# Editing a minibinder against Fulvivirga Hsp20

The target is heat shock protein Hsp20 from Fulvivirga.

Target sequence: MTLVRYNPLNNFVPGTFGDFIESVLRDAPARKDIDFTPAVDILKEKDHVELQLVAPGMSKEDFKIDVDQNSLTIRGERVLSDEAKTKLQKRESNYGKFSRAFKLTDDINQEKITATYVEGILKVKLPLIEKKETKSIIEVK

Starting binder: SREFERLTIRLYRALRRGDMRRAARYLRRLLRMMAEDERDILDFFDVFYRLSRGDRRMRRYFRIMFRRINRHFGVDPSSTLYFLNQ

Backbone model:
Amino acid sequence: MTLVRYNPLNNFVPGTFGDFIESVLRDAPARKDIDFTPAVDILKEKDHVELQLVAPGMSKEDFKIDVDQNSLTIRGERVLSDEAKTKLQKRESNYGKFSRAFKLTDDINQEKITATYVEGILKVKLPLIEKKETKSIIEVK
Amino acid sequence: SREFERLTIRLYRALRRGDMRRAARYLRRLLRMMAEDERDILDFFDVFYRLSRGDRRMRRYFRIMFRRINRHFGVDPSSTLYFLNQ
């Protein structure tokens, strides 16, 4: 009784909210042109946040990083070379296109964002905006 | 976008009043938009989280959606949690 209910639209009503979500996701599209999602660690420092995206086997020129409307997007592609393709016996690591997006809070100085790529990790530094004092000193010229 | 935020609010209202037919319709449209632009995934959860403030049932719905939708798109939820804890 509780697992099967009449519904004029599809003749079945999910028993839990989890079941409802899974029923909608069953027909939902996958992300377009994305082959995997790299892991990211987030470090909070006193004056900045650092994102550490794990993406071995690439060059720094392979990354596209942009900020638009308070969203930081990191895109790239890890290419499996033609030579490696012919020799590959088992592939457990991820290759292909990826994208990660992050919502930036108002305390991030978006004009000072920098990135470095060291030992297979893309490090994106997000400086915090320094708070101004409540009073200003106005200089008479 | 305005259309995206409007659809998210309509989904929230439909879920709140138990109109699961409309909720499914709105969610399908939102999922198509999220598949095209990962930033819409972030915006969806930001808007839904803010709307669910002070509503224990809708917060539970948020957590279920957060886990399952991010898993569907292969997005690690930790980055979203960082911003939601601000």

Every structure and binding outcome here is computed, and none is measured.

## L15V, Y61H and R68L

Which direction does predicted binding move with L15V, Y61H and R68L? Nowhere much, so the starting design remains the running best. The smaller V15 and H61 still touch target F17. L68, in binder helix 4, lies against target G18, I21 and E22 as arginine does, but cannot keep the salt bridge to E22.

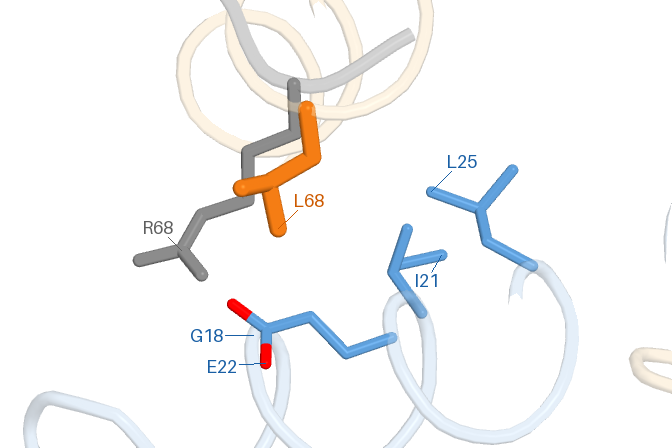
R68L near target G18, I21, E22 and L25, with the old side chain gray, the new one orange and target residues blue. Throughout, dashed lines are the polar contacts of just the one model drawn; some don't hold up in repeat predictions, and the text doesn't count them.

## A35E, I64L and Y82S

Do A35E, I64L and Y82S strengthen predicted binding? No, it weakens, and the edits are dropped. L64 still meets target F17. E35 stays against target P29, but its backbone hydrogen bond to target K32 disappears, as does binder E36's salt bridge there. The small S82 loses contact with target I42. Either site could explain the decline.

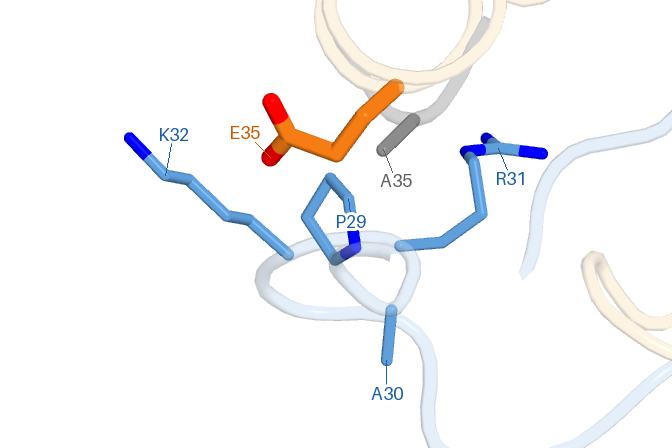
A35E beside target P29, R31 and K32.

## E38K, L42I and R68V

Is there any predicted benefit from E38K, L42I and R68V? None. They are a large liability and are discarded. The binder can no longer be placed reliably, so its new contacts are unknown. In the running best, E38 in helix 3 pairs with target R31, and L42 rests on target A101 to K103. Reversing the charge beside R31 is a plausible cause, though nothing isolates it.

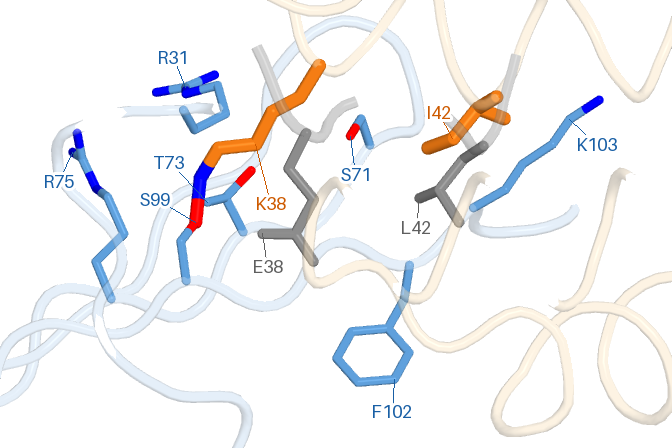
E38K and L42I near target R31, S99, F102 and K103.

## D40N, D76P and Y82W

If the D40N, D76P and Y82W variant were made, would it lose grip on the target? No, its grip is predicted to tighten, and it becomes the running best. Position 40 has no lasting target contact before or after. In a binder loop, D76 only grazes target R100, whereas P76 settles against T37 and R100. W82 extends tyrosine's contact with target I42 to V49 and L104. Fuller hydrophobic coverage may help, but the edits share the credit.

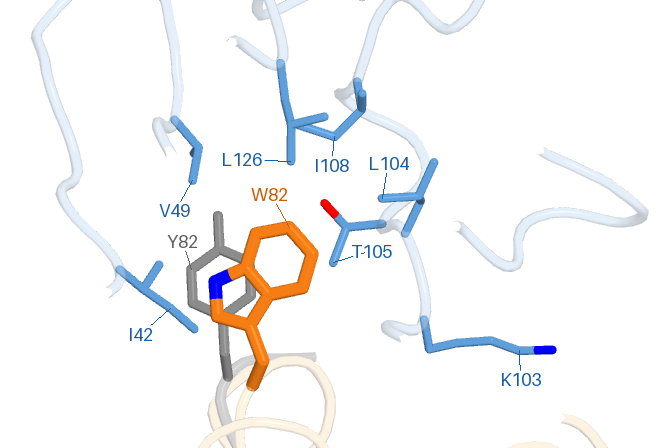
Y82W among target I42, V49 and L104.

## R68L

Does R68L alone reduce predicted affinity? No, it leaves it about as is, and the running best stands. Leucine again keeps the contacts with target G18, I21 and E22 while giving up the salt bridge. This suggests that the charge pair adds little that a nonpolar side chain cannot replace.

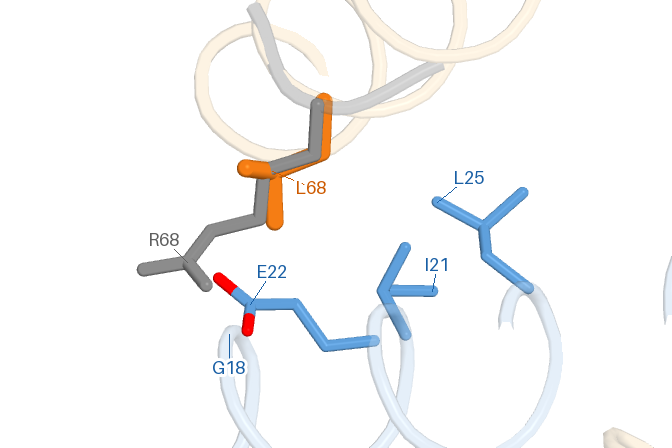
R68L beside target G18, I21 and E22.

## L42V, Y61H and R68L

Which way does predicted binding move with L42V, Y61H and R68L? Upward, and all are carried into the new running best. V42 touches target A101 and K103, where leucine touches A101 and F102. H61 stays on target F17, and L68 on target G18, I21 and E22. Since R68L alone is neutral, the gain may involve the other edits or the combination, but these small contact changes do not explain it.

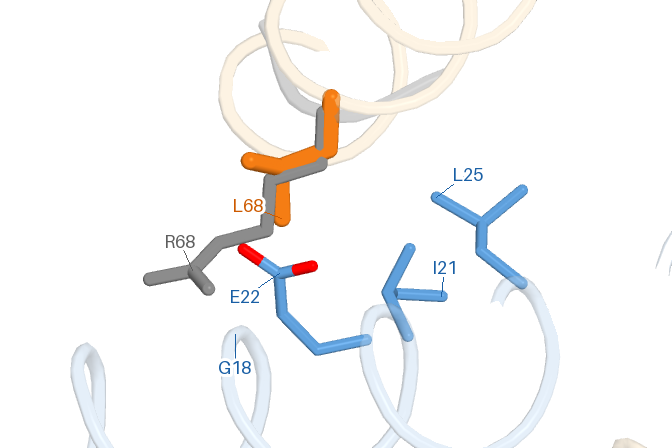
R68L with target G18, I21, E22 and L25.

## L27I, L68Y and H72E

Do L27I, L68Y and H72E strengthen modelled binding? No, it gets weaker, so they are set aside. I27 keeps target V24, and Y68 keeps leucine's partners. E72 retains target L25 but loses histidine's contact with A28 and its hydrogen bond to the P29 backbone. Binder R71 also loses its salt bridge to target E22. A poorer fit along the end of the target's helix may be responsible.

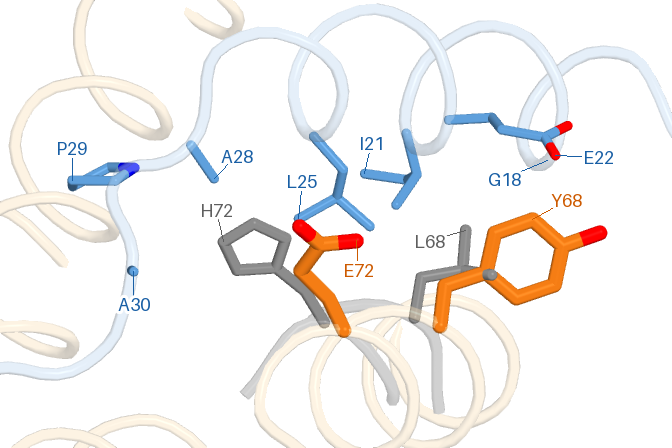
L68Y and H72E near target E22, L25, A28 and P29.

## V42M, H61Y and F73V

Is any binding benefit expected from V42M, H61Y and F73V? None. The predicted loss is large, and the running best stays. M42 adds target F102 to valine's contacts, Y61 still meets target F17, and V73 keeps both its contact and its backbone hydrogen bond with target R31. Binder H72 loses its bond to target P29, but that hardly accounts for so steep a fall.

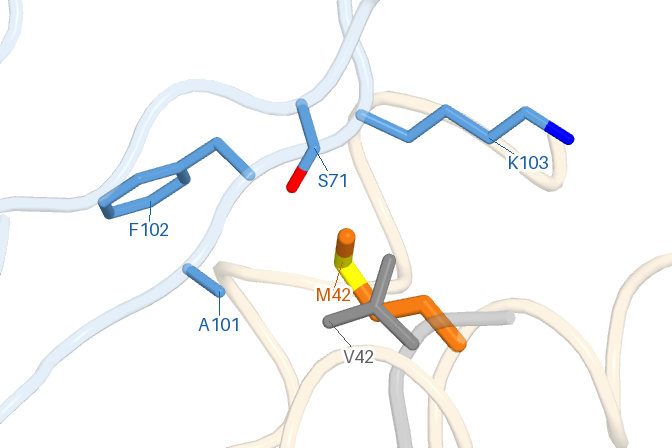
V42M beside target A101, F102 and K103.

## I41V, H61N and F83Q

Would a variant with I41V, H61N and F83Q lose grip? Yes, its predicted grip loosens, and it is not kept. V41 gives up only a faint touch on target R31, and N61 stays on target F17. In binder helix 5, F83 lies against target L51, F102, K103 and L104, while Q83 holds none of them. A polar amide probably suits this largely hydrophobic patch poorly.

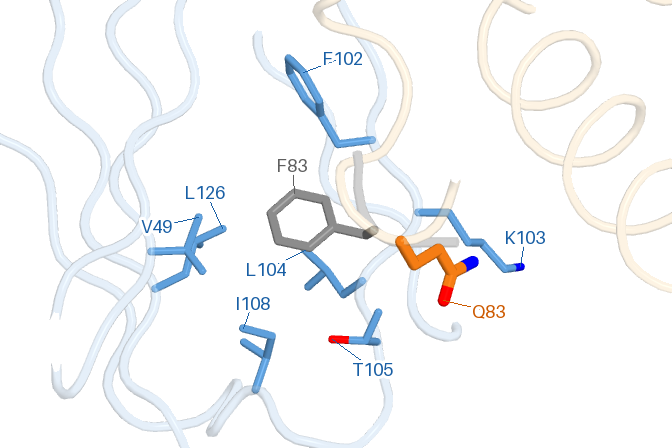
F83Q near target F102, K103 and L104.

## I64L, L68K and F83L

Do I64L, L68K and F83L reduce computed affinity? No, it stays about level, and the running best is unchanged. L64 keeps target F17, and K68 restores a salt bridge to target E22. L83 holds target F102 and K103 but releases L51 and L104. Both the charge at 68 and the ring at 83 appear negotiable, although opposing effects could cancel.

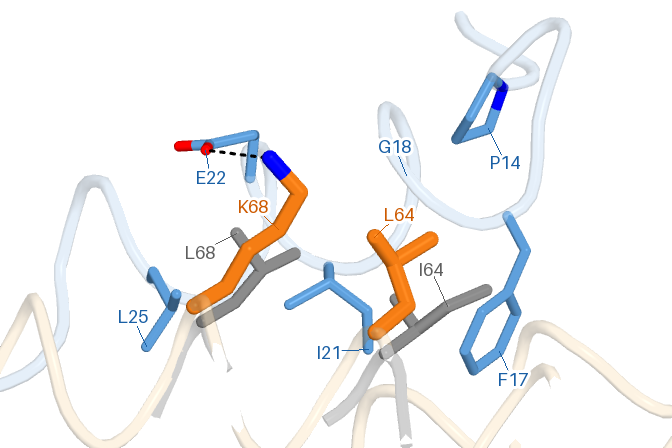
L68K and I64L near target F17, I21 and E22.

## A23L, A35I and R39N

Where does predicted binding go with A23L, A35I and R39N? Sharply downward, so none is adopted. L23 still touches target F20. The bulkier I35 reaches target R31 as well as P29, but loses the backbone bond to K32. N39 trades a salt bridge with target D68 for a hydrogen bond to S71, and removes a positive charge near target R75. The lost bonds may outweigh these gains. A35E loses the same backbone bond, hinting that position 35 needs to stay small.

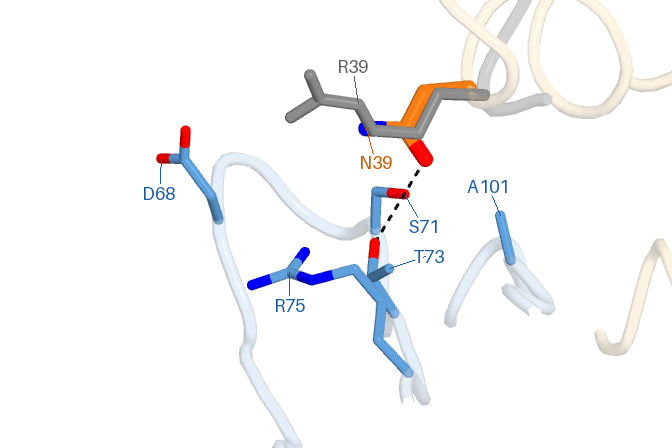
R39N near target D68, S71 and R75.

## F83M

Does F83M strengthen predicted binding? No, it stays about the same, and the running best keeps phenylalanine. Methionine touches only target K103, giving up L51, F102 and L104. The ring's wider reach therefore seems dispensable, at least when a sizeable nonpolar side chain takes its place.

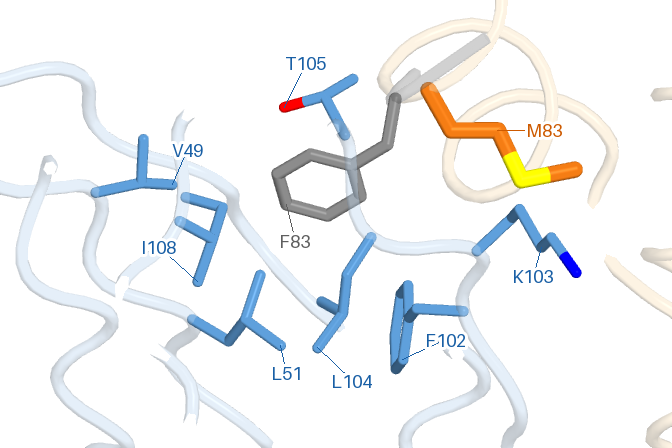
F83M near target L51, F102, K103 and L104.

## L15I, V42A and H72N

Do L15I, V42A and H72N bring any predicted benefit? None. They are a liability and are left behind. I15 adds target F12 to its contact with F17. However, A42 only brushes target A101 and K103, and N72, like E72, loses target A28 and the bond to P29. Shortening these side chains may leave the interface underfilled.

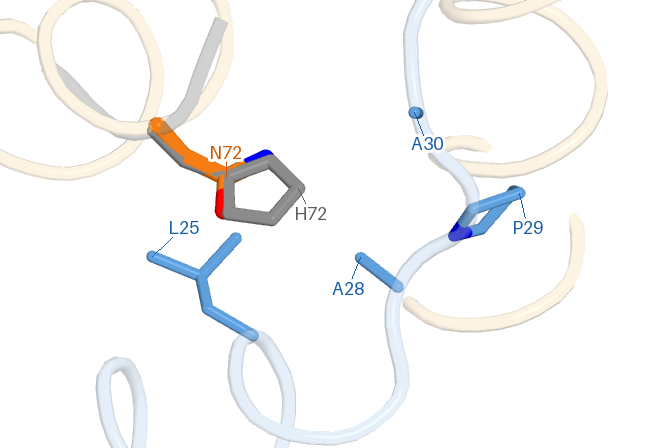
H72N beside target L25, A28 and P29.

## M20N, E38D and R57V

If M20N, E38D and R57V were introduced, would the binder lose grip? No, its predicted grip is about the same, and the running best stands. N20 keeps target F20 but loses F17, while neither residue at 57 steadily touches the target. D38 loses contact with target A101, yet keeps the hydrogen bond to S99 and forms a salt bridge with R31. A shorter acid apparently serves here too.

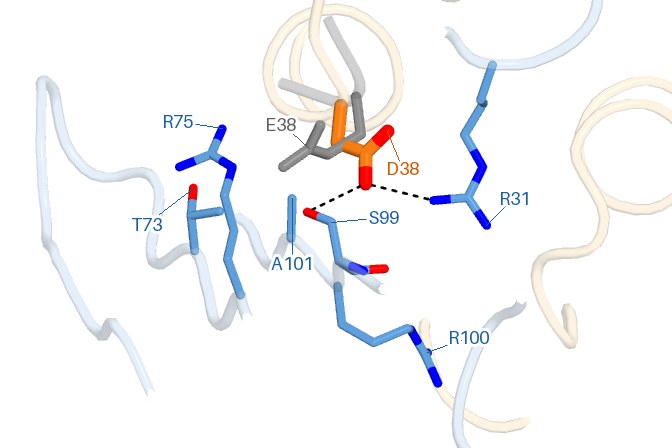
E38D near target R31, S99 and A101.

## R39K, H61D and S79F

Do R39K, H61D and S79F reduce predicted affinity? No, they leave it much as it is and are not carried forward. K39 touches target D68 and S71 without arginine's salt bridge, so that bridge may not be essential. D61 remains on target F17. F79 exchanges a hydrogen bond to target R100 for hydrophobic contact with V40, I42 and F102, with no net gain for the design.

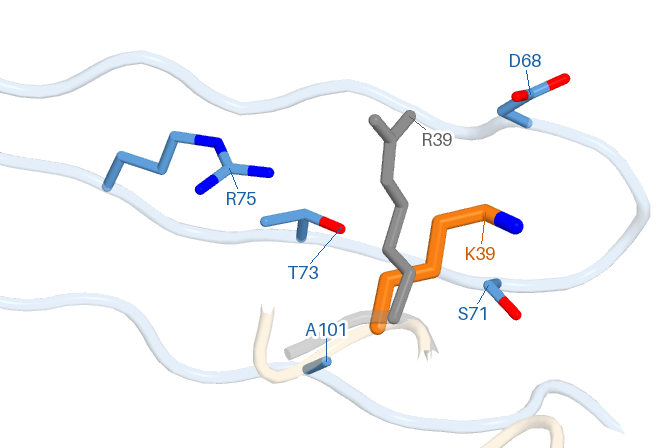
R39K near target D68, S71 and R75.

## L15V

Which direction does predicted binding take with L15V alone? Upward, making this the running best. In helix 1, valine touches target F12 as well as F17. Binder M20 also reaches F12, while binder E38 and D43 gain hydrogen bonds to target A101 and S71. The smaller side chain may let the binder seat better. Context seems to matter, since the earlier design containing L15V is neutral, and I15 reaches F12 in a design that fares worse.

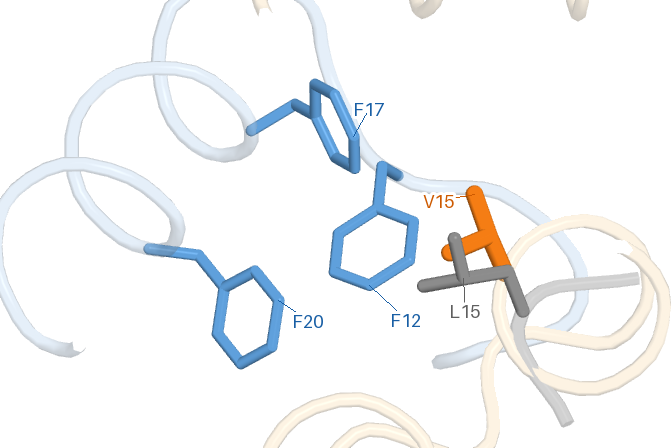
L15V among target F12, F17 and F20.

## R16K, F66K and H72Y

Do R16K, F66K and H72Y strengthen predicted binding? No, it weakens, and the running best holds. K16 loses a marginal touch on target N10, and position 66 has no steady target contact either way. Y72 keeps histidine's contacts and adds a hydrogen bond to the target A28 backbone. Elsewhere, binder P76 loses its bond to target R100, and binder S79 lets go of target V40 and I42. Those losses may outweigh the local gain.

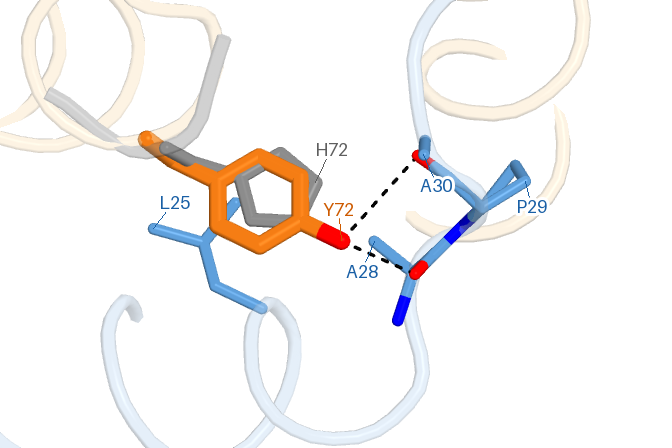
H72Y beside target L25, A28 and P29.

## What the target wants from a binder

The best design carries L15V, D40N, L42V, Y61H, R68L, D76P and Y82W. It is predicted to bind far better than the start, with a confidently modelled interface.

Final binder: SREFERLTIRLYRAVRRGDMRRAARYLRRLLRMMAEDERNIVDFFDVFYRLSRGDRRMRRHFRIMFRLINRHFGVPPSSTLWFLNQ

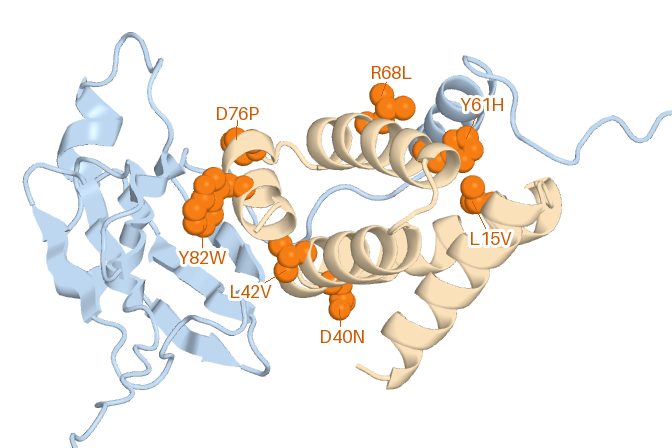
The final complex, with the target pale blue, the binder pale orange and side chains that differ from the start as orange spheres.

The predictions favor mostly nonpolar cover for target F12, F17, F20, I21, V24 and L25, supplied by binder V15, M20, L27, L31, I64, M65 and L68. Of the adopted edits, only L15V shows a gain by itself. Position 61 tolerates polar residues, and 68 accepts leucine, lysine or arginine.

Along the target's strands, they favor an acid at binder 38 near target R31 and S99, a basic residue at 39 near target D68, and valine at 42 on target A101. Binder P76 covers target T37 and R100, while W82 and a sizeable nonpolar residue at 83 suit the patch around target I42 and F102. Beside target P29, they favor keeping binder A35 and H72.

The changes to avoid, each seen only alongside other edits, are a positive charge at 38, asparagine at 39, more bulk at 35, alanine or methionine at 42, replacement of H72 or F73, and serine at 82 or glutamine at 83.